Antibody variants against a tellurite resistance-like domain-containing protein

The target is a tellurite resistance-like domain-containing protein from Alphaproteobacteria.

Target sequence: MTTDLPDGIKPYKRTATFSEDTVPAGLLAEHSTKDGVWGLIRIEEGKLRYVVTDPRRASTEVLLTPECEPGVVEPTILHRVEPVGAVRFHVQFLRVADATPFADKDEGGAHDQR

Starting antibody Fv, numbered sequentially along each chain: VH: QLQLQESGPGLVKPSETLTLTCTVSGGSVSDKRFSWVWIRQPPGKGLEWIGHIFDPELVFYNPSLKSRVTVSVDTSKNQFSLKLNSVAATDTALYYCARSSPKLGPLAFHIWGQGTLVTVSS VL: QSALTQPASVSGSPGQSITISCTGTSSDIGVYNMVSWYQQHPGKAPELMIYKVSKRPSGVSDRFSGSKSGNTASLTISGLQAEDEADYYCSSFATSSNYVFGGGTKLTVL

Structure prediction before any mutation:
């Protein structure tokens, strides 16, 4: 079941496109985004396994492709990705747009959680 | 051609915060194909990675240091920085900055700075 | 918690071949082709010699070669020369700890 984005979530940044050769190693290990930061894993070509490992969620393993809905990353939820052969993908970051737009708190981010 | 240069204090007192800056020349710290890493080497000992930044949303830390470390980017100065809180004598090391190249993958650091020695002493 | 085990030292004479081992586990070297090797001369920054197990960056002599078998990666230096005397470090991705370096191997050229 796809997790729905809450109302008022707006994109604010995306990564460069990664391949199986350029994917950050930290994304292959268990990690999470900061509080308040959502992610969308968008597959441009190929296949990427998305694995939710957080004990607060059911263990899931989804094979993402360009034809499926983007992988939804909930704030703070531990997860990882795994390329399945050649792949091209990026991550789009989203947060609640009600914060002070110019007196910004951190922009959020993926952090390696251990 | 791309060059990296570490800068910062050579001497830091115990319990204080160490801040180091790596200046990037001949390239851009904001080029999203590349990523930027801090690695240290205690005197006479081996290499230890500290943190790896791909952009402000993609920062990864050595679990043993994660509670004390922040890595960040300043695009206006073409720099990335290391902040290590609450230093102790065991944080005495040569600190290197480095870049990962896209052809080499995320675990191969081809371009290194020359290193800067930081001594933690009262 | 994978530590990469390297011999503390190896030695050889000029012209010989030597091999430095780097042993990990089935959760790092055994699974991923993300092994790198670095050469470090005294007082200098490490230099990348091998990446992705067996590939050489531009400018690295073909006397340096890398391989892996099971959980062990190997760096082989043929035609040993005096300037090869240095410390050598392997590194790998590890699922539990992201990045790990081996403890280093001092190569002495006799």
């Amino acid at each position: 079941m796809t997790t729905d984005l809450p109302d008022g979530i707006k994109p604010y940044k995306r990564t460069a496109t990664f391949s199986e050769d350029t994917v950050p190693a930290g994304l292959l290990a268990e990690h999470s985004t900061k509080d308040g930061v959502w992610g969308l894993i968008r597959i441009e070509e190929g296949k990427l396994r998305y694995v939710v490992t957080d004990p607060r969620r059911a263990s899931t393993e989804v094979l993402l492709t360009p034809e499926c809905e983007p992988g939804v990353v909930e704030p703070t939820i531990l997860h990882r990705v795994e390329p399945v052969g050649a792949v091209r993908f990026h991550v789009q970051f989203l947060r609640v747009a009600d914060a002070t737009p110019f007196a910004d708190k951190d922009e959020g981010g993926a952090h390696d959680q251990r | 051609q791309l060059q990296l240069q570490e800068s910062g204090p050579g001497l830091v007192k115990p319990s204080e915060t160490l801040t180091l800056t790596c200046t990037v020349s001949g390239g851009s710290v904001s080029d999203k194909r590349f990523s930027w890493v801090w690695i240290r080497q205690p005197p006479g000992k081996g290499l230890e990675w500290i943190g790896h930044i791909f952009d402000p949303e993609l920062v990864f830390y050595n679990p043993s240091l994660k509670s004390r470390v922040t890595v960040s980017v300043d695009t206006s100065k073409n720099q990335f920085s290391l902040k290590l809180n609450s230093v102790a004598a065991t944080d005495t090391a040569l600190y290197y900055c480095a870049r990962s190249s896209p052809k080499l993958g995320p675990l191969a650091f081809h371009i290194w700075g020359q290193g800067t020695l930081v001594t933690v002493s009262s | 918690q994978s530590a990469l085990t390297q011999p503390a030292s190896v030695s050889g004479s000029p012209g010989q071949s030597i091999t430095i081992s780097c042993t990990g586990t089935s959760s790092d070297i055994g699974v991923y082709n993300m092994v790198s090797w670095y050469q470090q001369h005294p007082g200098k920054a490490p230099e990348l010699m091998i990446y992705k197990v067996s590939k050489r960056p531009s400018g690295v002599s073909d006397r340096f070669s890398g391989s892996k078998s099971g959980n062990t990666a190997s760096l082989t230096i043929s035609g040993l020369q005096a300037e090869d005397e240095a410390d050598y470090y392997c590194s790998s991705f590890a699922t539990s700890s992201n990045y790990v370096f081996g403890g280093g191997t001092k190569l002495t050229v006799l």

Every structure and every effect on binding described here is computed rather than measured.

1. What happens with light Asn98Thr, in CDR-L3, where the asparagine hydrogen-bonds to the backbone of target Gly26? The mutation is predicted to be strongly deleterious, and the starting design remains the parent. The model cannot place the variant reliably. Threonine's hydroxyl sits closer to its own main chain than asparagine's amide does, so it may fail to reach the target helix.

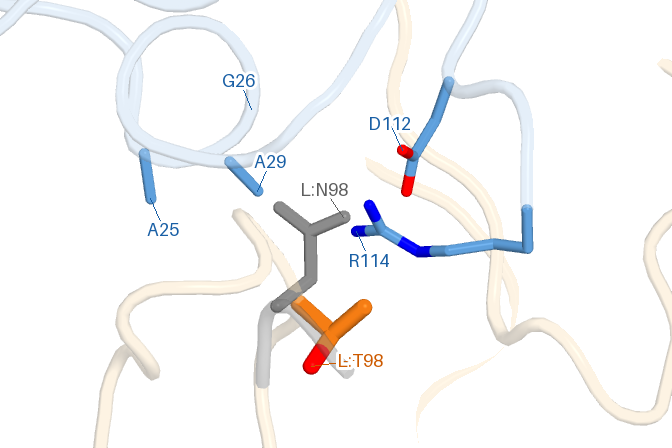
Light Asn98Thr is laid onto the parent's pose, with the old side chain gray, the new one orange, and target residues including Ala25, Gly26 and Ala29 blue. Throughout, dashed lines are the polar contacts of just the one model drawn; a bond that most other predictions lack is treated as absent in the text.

2. Does light Thr95Ser matter, given that this CDR-L3 threonine only grazes target Ala29? The variant comes out ahead in the prediction and becomes the parent. Serine, which lacks threonine's methyl group, brushes Ala29 just as lightly, so the contacts do not explain the gain.

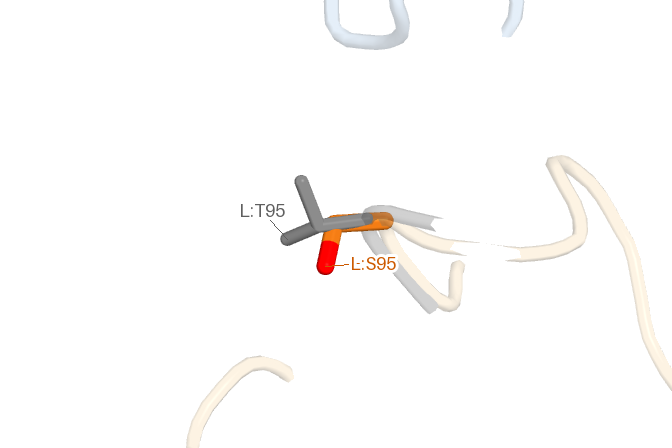
Light Thr95Ser is shown with no target residue near enough to draw.

3. What comes of pairing heavy Pro56Glu with light Ser97Asn? The CDR-H2 proline skims target Lys13 and Glu107 to Gly109, while the CDR-L3 serine has no lasting contact. The pair is far superior by the score, and both mutations are kept. Asn97 hydrogen-bonds to the backbone of target Gly26 and Glu30 and rests against Gly26 and Ala29, while Glu56 lightly touches target Lys13 and Lys34. The pose shifts, moving heavy Phe60 from target Pro24 to His31 and taking light Tyr32 and Phe93 off target Leu28. The hydrogen bonds or the acid near two lysines could be responsible, but neither mutation is tested alone.

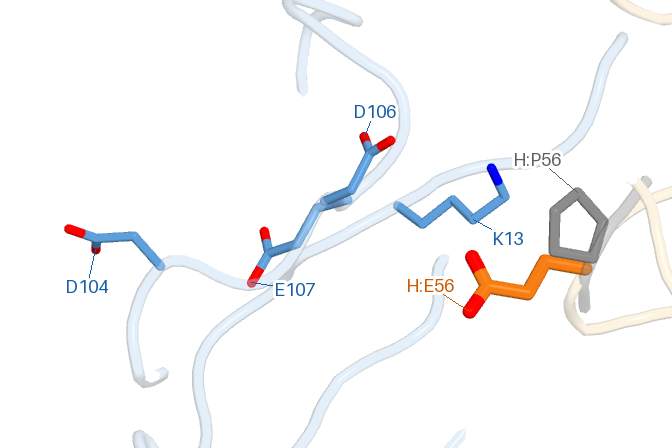
Heavy Pro56Glu is shown with target Lys13, Asp104, Asp106 and Glu107.

4. What if heavy Phe54Tyr, at a CDR-H2 ring lying against target Pro24, comes with light Asn97Ser, which replaces the amide bonded to target Gly26 and Glu30? The combination is predicted to be neutral, and the parent stays. Tyr54 still meets Pro24, but Ser97 makes no steady contact. In a shifted pose, heavy Glu57 forms a salt bridge with target Lys13 and heavy Glu56 gains a backbone hydrogen bond with target Lys34, while CDR-H3 loses some packing. The new contacts may offset the lost ones, or Asn97 may matter less than its bonds suggest.

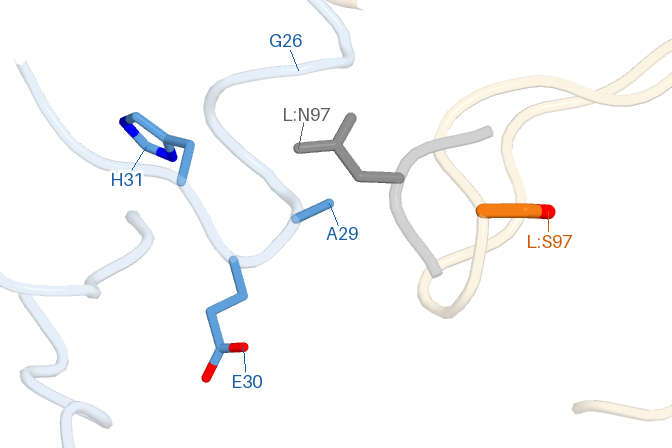
Light Asn97Ser appears beside target Gly26, Ala29, Glu30 and His31.

5. How does CDR-L3 respond to light Phe93Leu and Ser95Met, where the ring covers target Ala25 and Ala29 and the serine just reaches Ala29? Together they are expected to hurt, and neither is kept. Leu93 contacts target Ala25 and Leu28, Met95 grazes Ala29 and Glu30, and heavy Pro106 picks up target Pro24. A broad ring may cover the small alanines of this helix better than leucine does, though the methionine could share the blame.

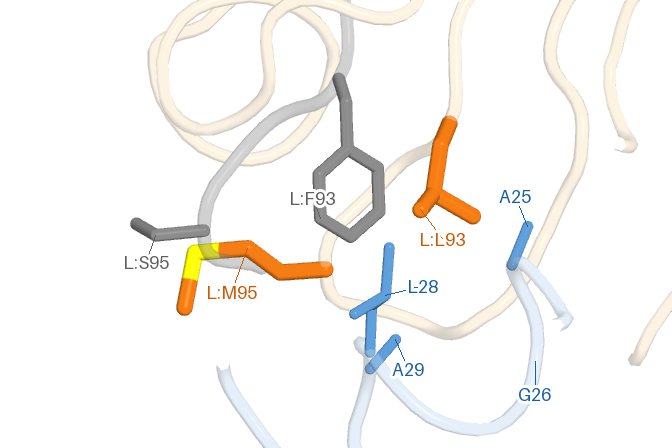
Light Phe93Leu and Ser95Met are drawn with target Ala25, Gly26, Leu28 and Ala29.

6. What about heavy Glu56Arg with heavy Phe60Trp, both in CDR-H2? The glutamate brushes target Lys13 and Lys34, and the phenylalanine nestles against target Gly26, Leu27 and His31. The variant falls far behind in the prediction and is dropped. No trustworthy pose emerges. Arginine may be repelled by the lysines, the larger indole may not fit, or both.

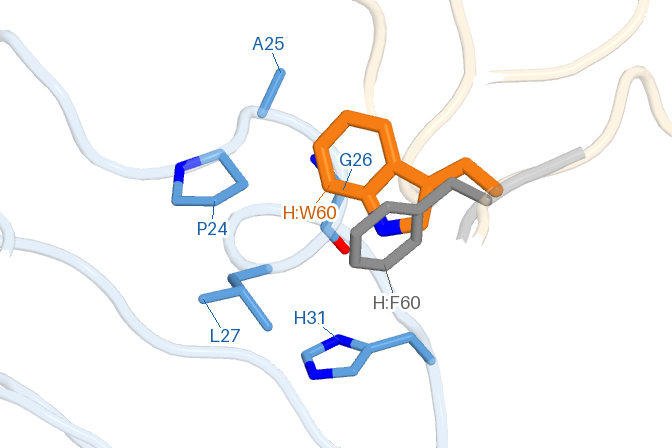
Heavy Phe60Trp is overlaid on the parent's pose near target Pro24, Gly26, Leu27 and His31.

7. What does heavy Lys32Glu do in CDR-H1, where the lysine lies close to target Lys13? It is predicted to be beneficial and is carried forward. Glu32 packs against target Ala16. No new salt bridge appears, so the likely gain is relief from repulsion between two positive charges.

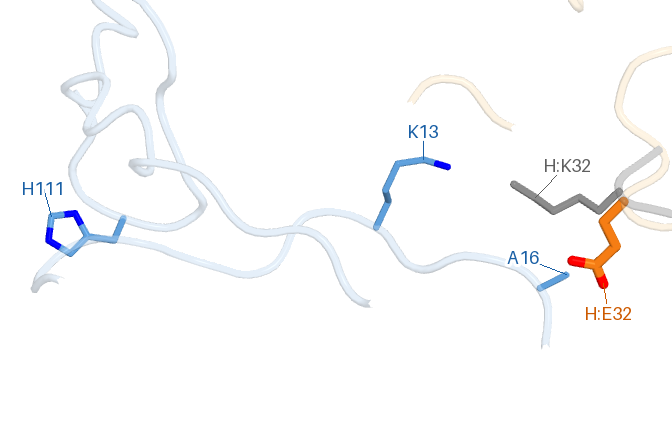
Heavy Lys32Glu is shown with target Lys13, Ala16 and His111.

8. How does heavy Phe60Gly fare, replacing the ring that meets target Gly26, Leu27 and His31? This variant is much less likely to bind, by the model, and the parent is retained. Its placement on the target is uncertain. Glycine has no side chain to fill the space and makes the backbone more flexible, so the loss suggests that the ring is an anchor.

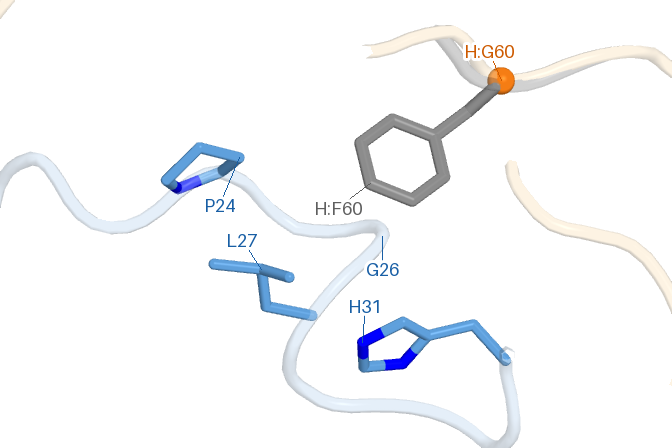
Heavy Phe60Gly is set onto the parent's pose beside target Pro24, Gly26, Leu27 and His31.

9. What follows from heavy Glu32Val and Phe54Leu, at residues touching target Ala16 and Pro24 respectively? The variant is inferior by the score and is set aside. Val32 keeps the Ala16 contact, but Leu54 trades Pro24 for target Phe18. Heavy Leu58 loses target Thr15 and Phe18, and heavy Glu57 loses its packing on target Lys13, although heavy Leu107 gains target Ala25. Leucine at 54 may unsettle its CDR-H2 neighbours, but the lost charge at 32 could also count.

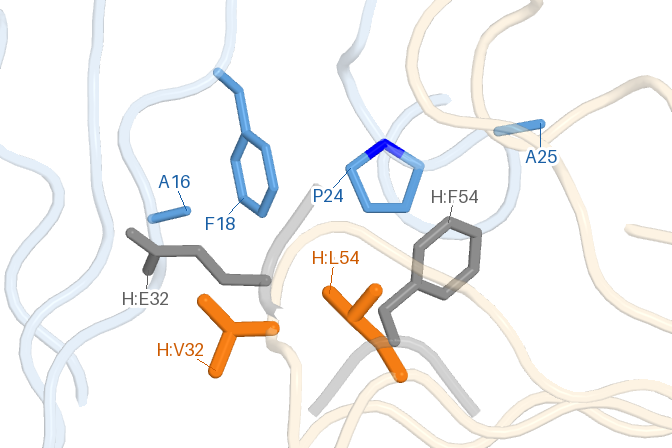
Heavy Phe54Leu and Glu32Val appear with target Ala16, Phe18, Pro24 and Ala25.

10. What does a larger ring, heavy Phe54Trp, do at the contact with target Pro24? It comes out behind in the prediction, so phenylalanine stays. Trp54 still lies against Pro24, and heavy Asp55 gains packing on target Lys13. These contacts offer no clear cause, though the indole may be too bulky to sit comfortably.

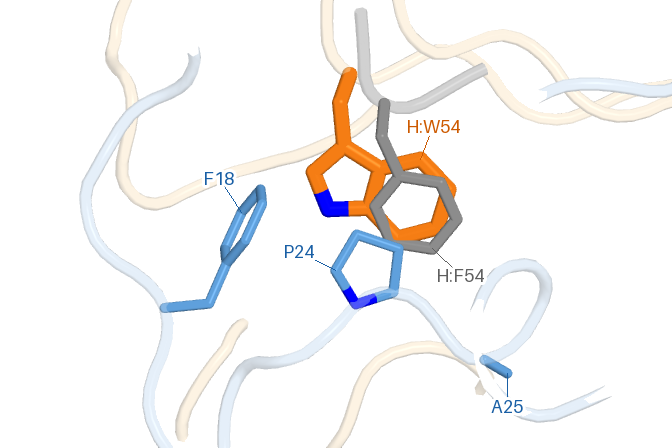
Heavy Phe54Trp is drawn beside target Phe18, Pro24 and Ala25.

11. And heavy Phe54Tyr alone, which adds a hydroxyl to the ring on target Pro24? The prediction is essentially unchanged, and the parent stands. Tyr54 keeps that contact, while heavy Asp55 exchanges its salt bridge with target Lys13 for simple packing. The shared six-membered ring seems to be what counts. This also hints that giving up light Asn97 costs little in variant 4, although that has a different parent.

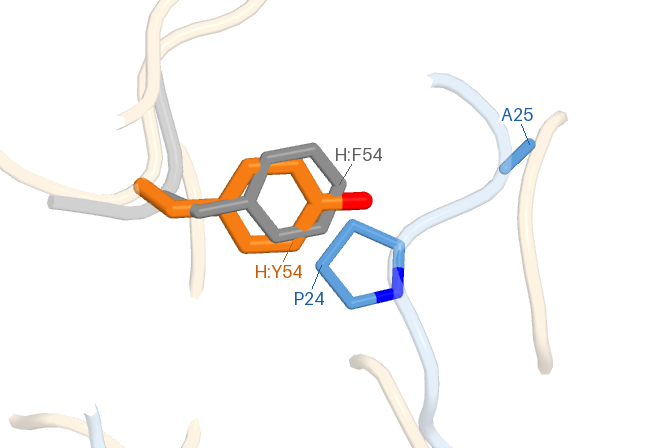
Heavy Phe54Tyr is shown next to target Pro24 and Ala25.

12. What is the effect of heavy Leu58Tyr with light Tyr99Asn? The CDR-H2 leucine sits among target Thr15, Phe18 and Phe93, while the CDR-L3 tyrosine only skims target Ala25. The pair is expected to hurt greatly and is discarded. The model finds no dependable arrangement for the complex. Tyrosine may be too large and polar for the leucine's mostly hydrophobic site, but losing the light-chain ring could also disturb the antibody's own loop packing.

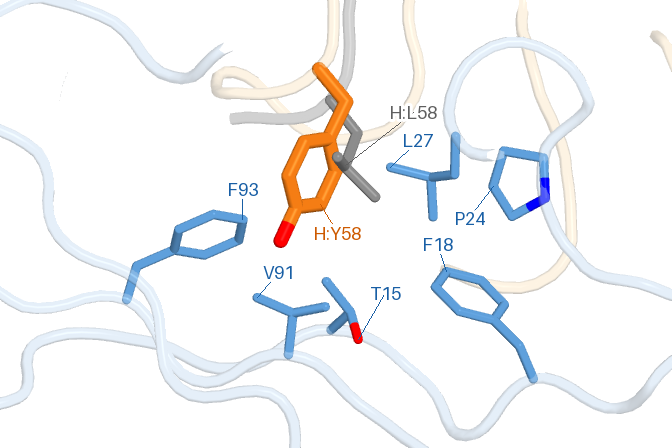
Heavy Leu58Tyr is superposed on the parent's pose among target residues including Thr15, Phe18, Leu27 and Phe93.

13. What do two arginines bring, through heavy Pro102Arg and light Val31Arg? The CDR-H3 proline rests on target Thr22, and the CDR-L1 valine has no consistent contact. The variant is more likely to bind, by the model, and becomes the parent. Arg102 keeps the Thr22 contact, while Arg31 forms a salt bridge with target Glu82, close to the like charge of target Arg80. The bridge plausibly outweighs that repulsion, though the two mutations' contributions cannot be separated.

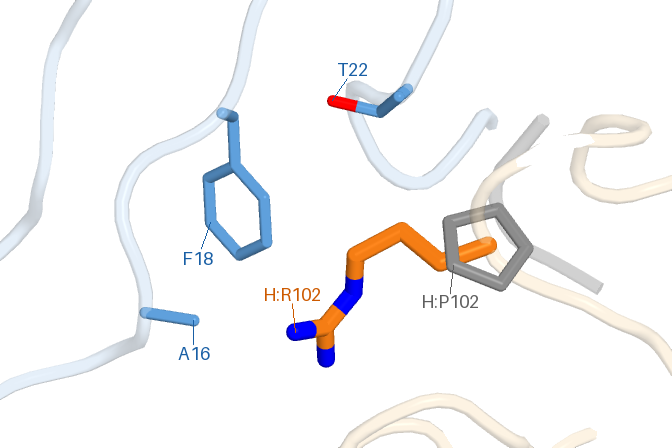
Heavy Pro102Arg appears with target Ala16, Phe18 and Thr22.

14. How does a flexible side chain, from heavy Phe54Met, compare with the ring against target Pro24? The mutation is predicted to be deleterious and is not kept. Met54 reaches both Phe18 and Pro24 of the target, but heavy Leu58 loses target Phe18 and Phe93, and heavy Phe60 loses target His31. As with leucine here, reaching Phe18 seems to come at the expense of neighbouring contacts.

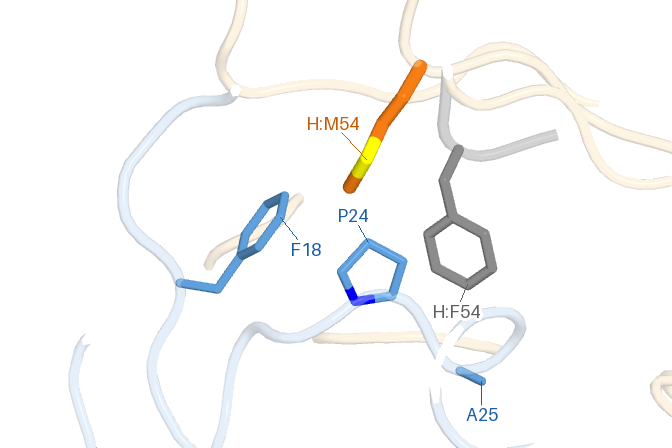
Heavy Phe54Met is drawn with target Phe18, Pro24 and Ala25.

The best design overall is variant 13, far superior to the start by the score and with a confidently modelled interface. It carries heavy Lys32Glu, Pro56Glu and Pro102Arg, and light Val31Arg, Thr95Ser and Ser97Asn.

Final sequence: VH: QLQLQESGPGLVKPSETLTLTCTVSGGSVSDERFSWVWIRQPPGKGLEWIGHIFDEELVFYNPSLKSRVTVSVDTSKNQFSLKLNSVAATDTALYYCARSSRKLGPLAFHIWGQGTLVTVSS VL: QSALTQPASVSGSPGQSITISCTGTSSDIGRYNMVSWYQQHPGKAPELMIYKVSKRPSGVSDRFSGSKSGNTASLTISGLQAEDEADYYCSSFASSNNYVFGGGTKLTVL

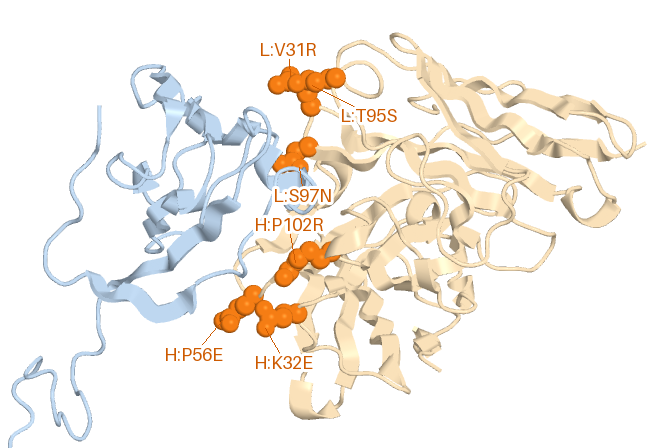
The final complex is shown with the target pale blue, the binder pale orange, and side chains that differ from the start as orange spheres.

What does this target want from a binder? The predictions favor closely fitted hydrophobic side chains in heavy CDR-H2: phenylalanine or tyrosine at 54 against target Pro24, leucine at 58 among target Thr15, Phe18 and Phe93, and phenylalanine at 60 against target Gly26, Leu27 and His31. Along the target helix from Ala25 to Leu28, they favor light Phe93 and Asn98, with a small serine at light 95. Light Asn97 adds hydrogen bonds to the target backbone, though its own worth is uncertain.

Around this core, the predictions favor complementary charge: acids at heavy 32 and 55 to 57 on the side facing target Lys13, and perhaps arginine at light 31 for target Glu82, tested only alongside heavy Arg102. They argue against lysine at heavy 32, tryptophan or a nonaromatic side chain at heavy 54, glycine at heavy 60 and threonine at light 98. On the weaker evidence of paired mutations, they also discourage arginine at heavy 56, extra bulk at heavy 58 or 60, and removing the rings at light 93 and 99.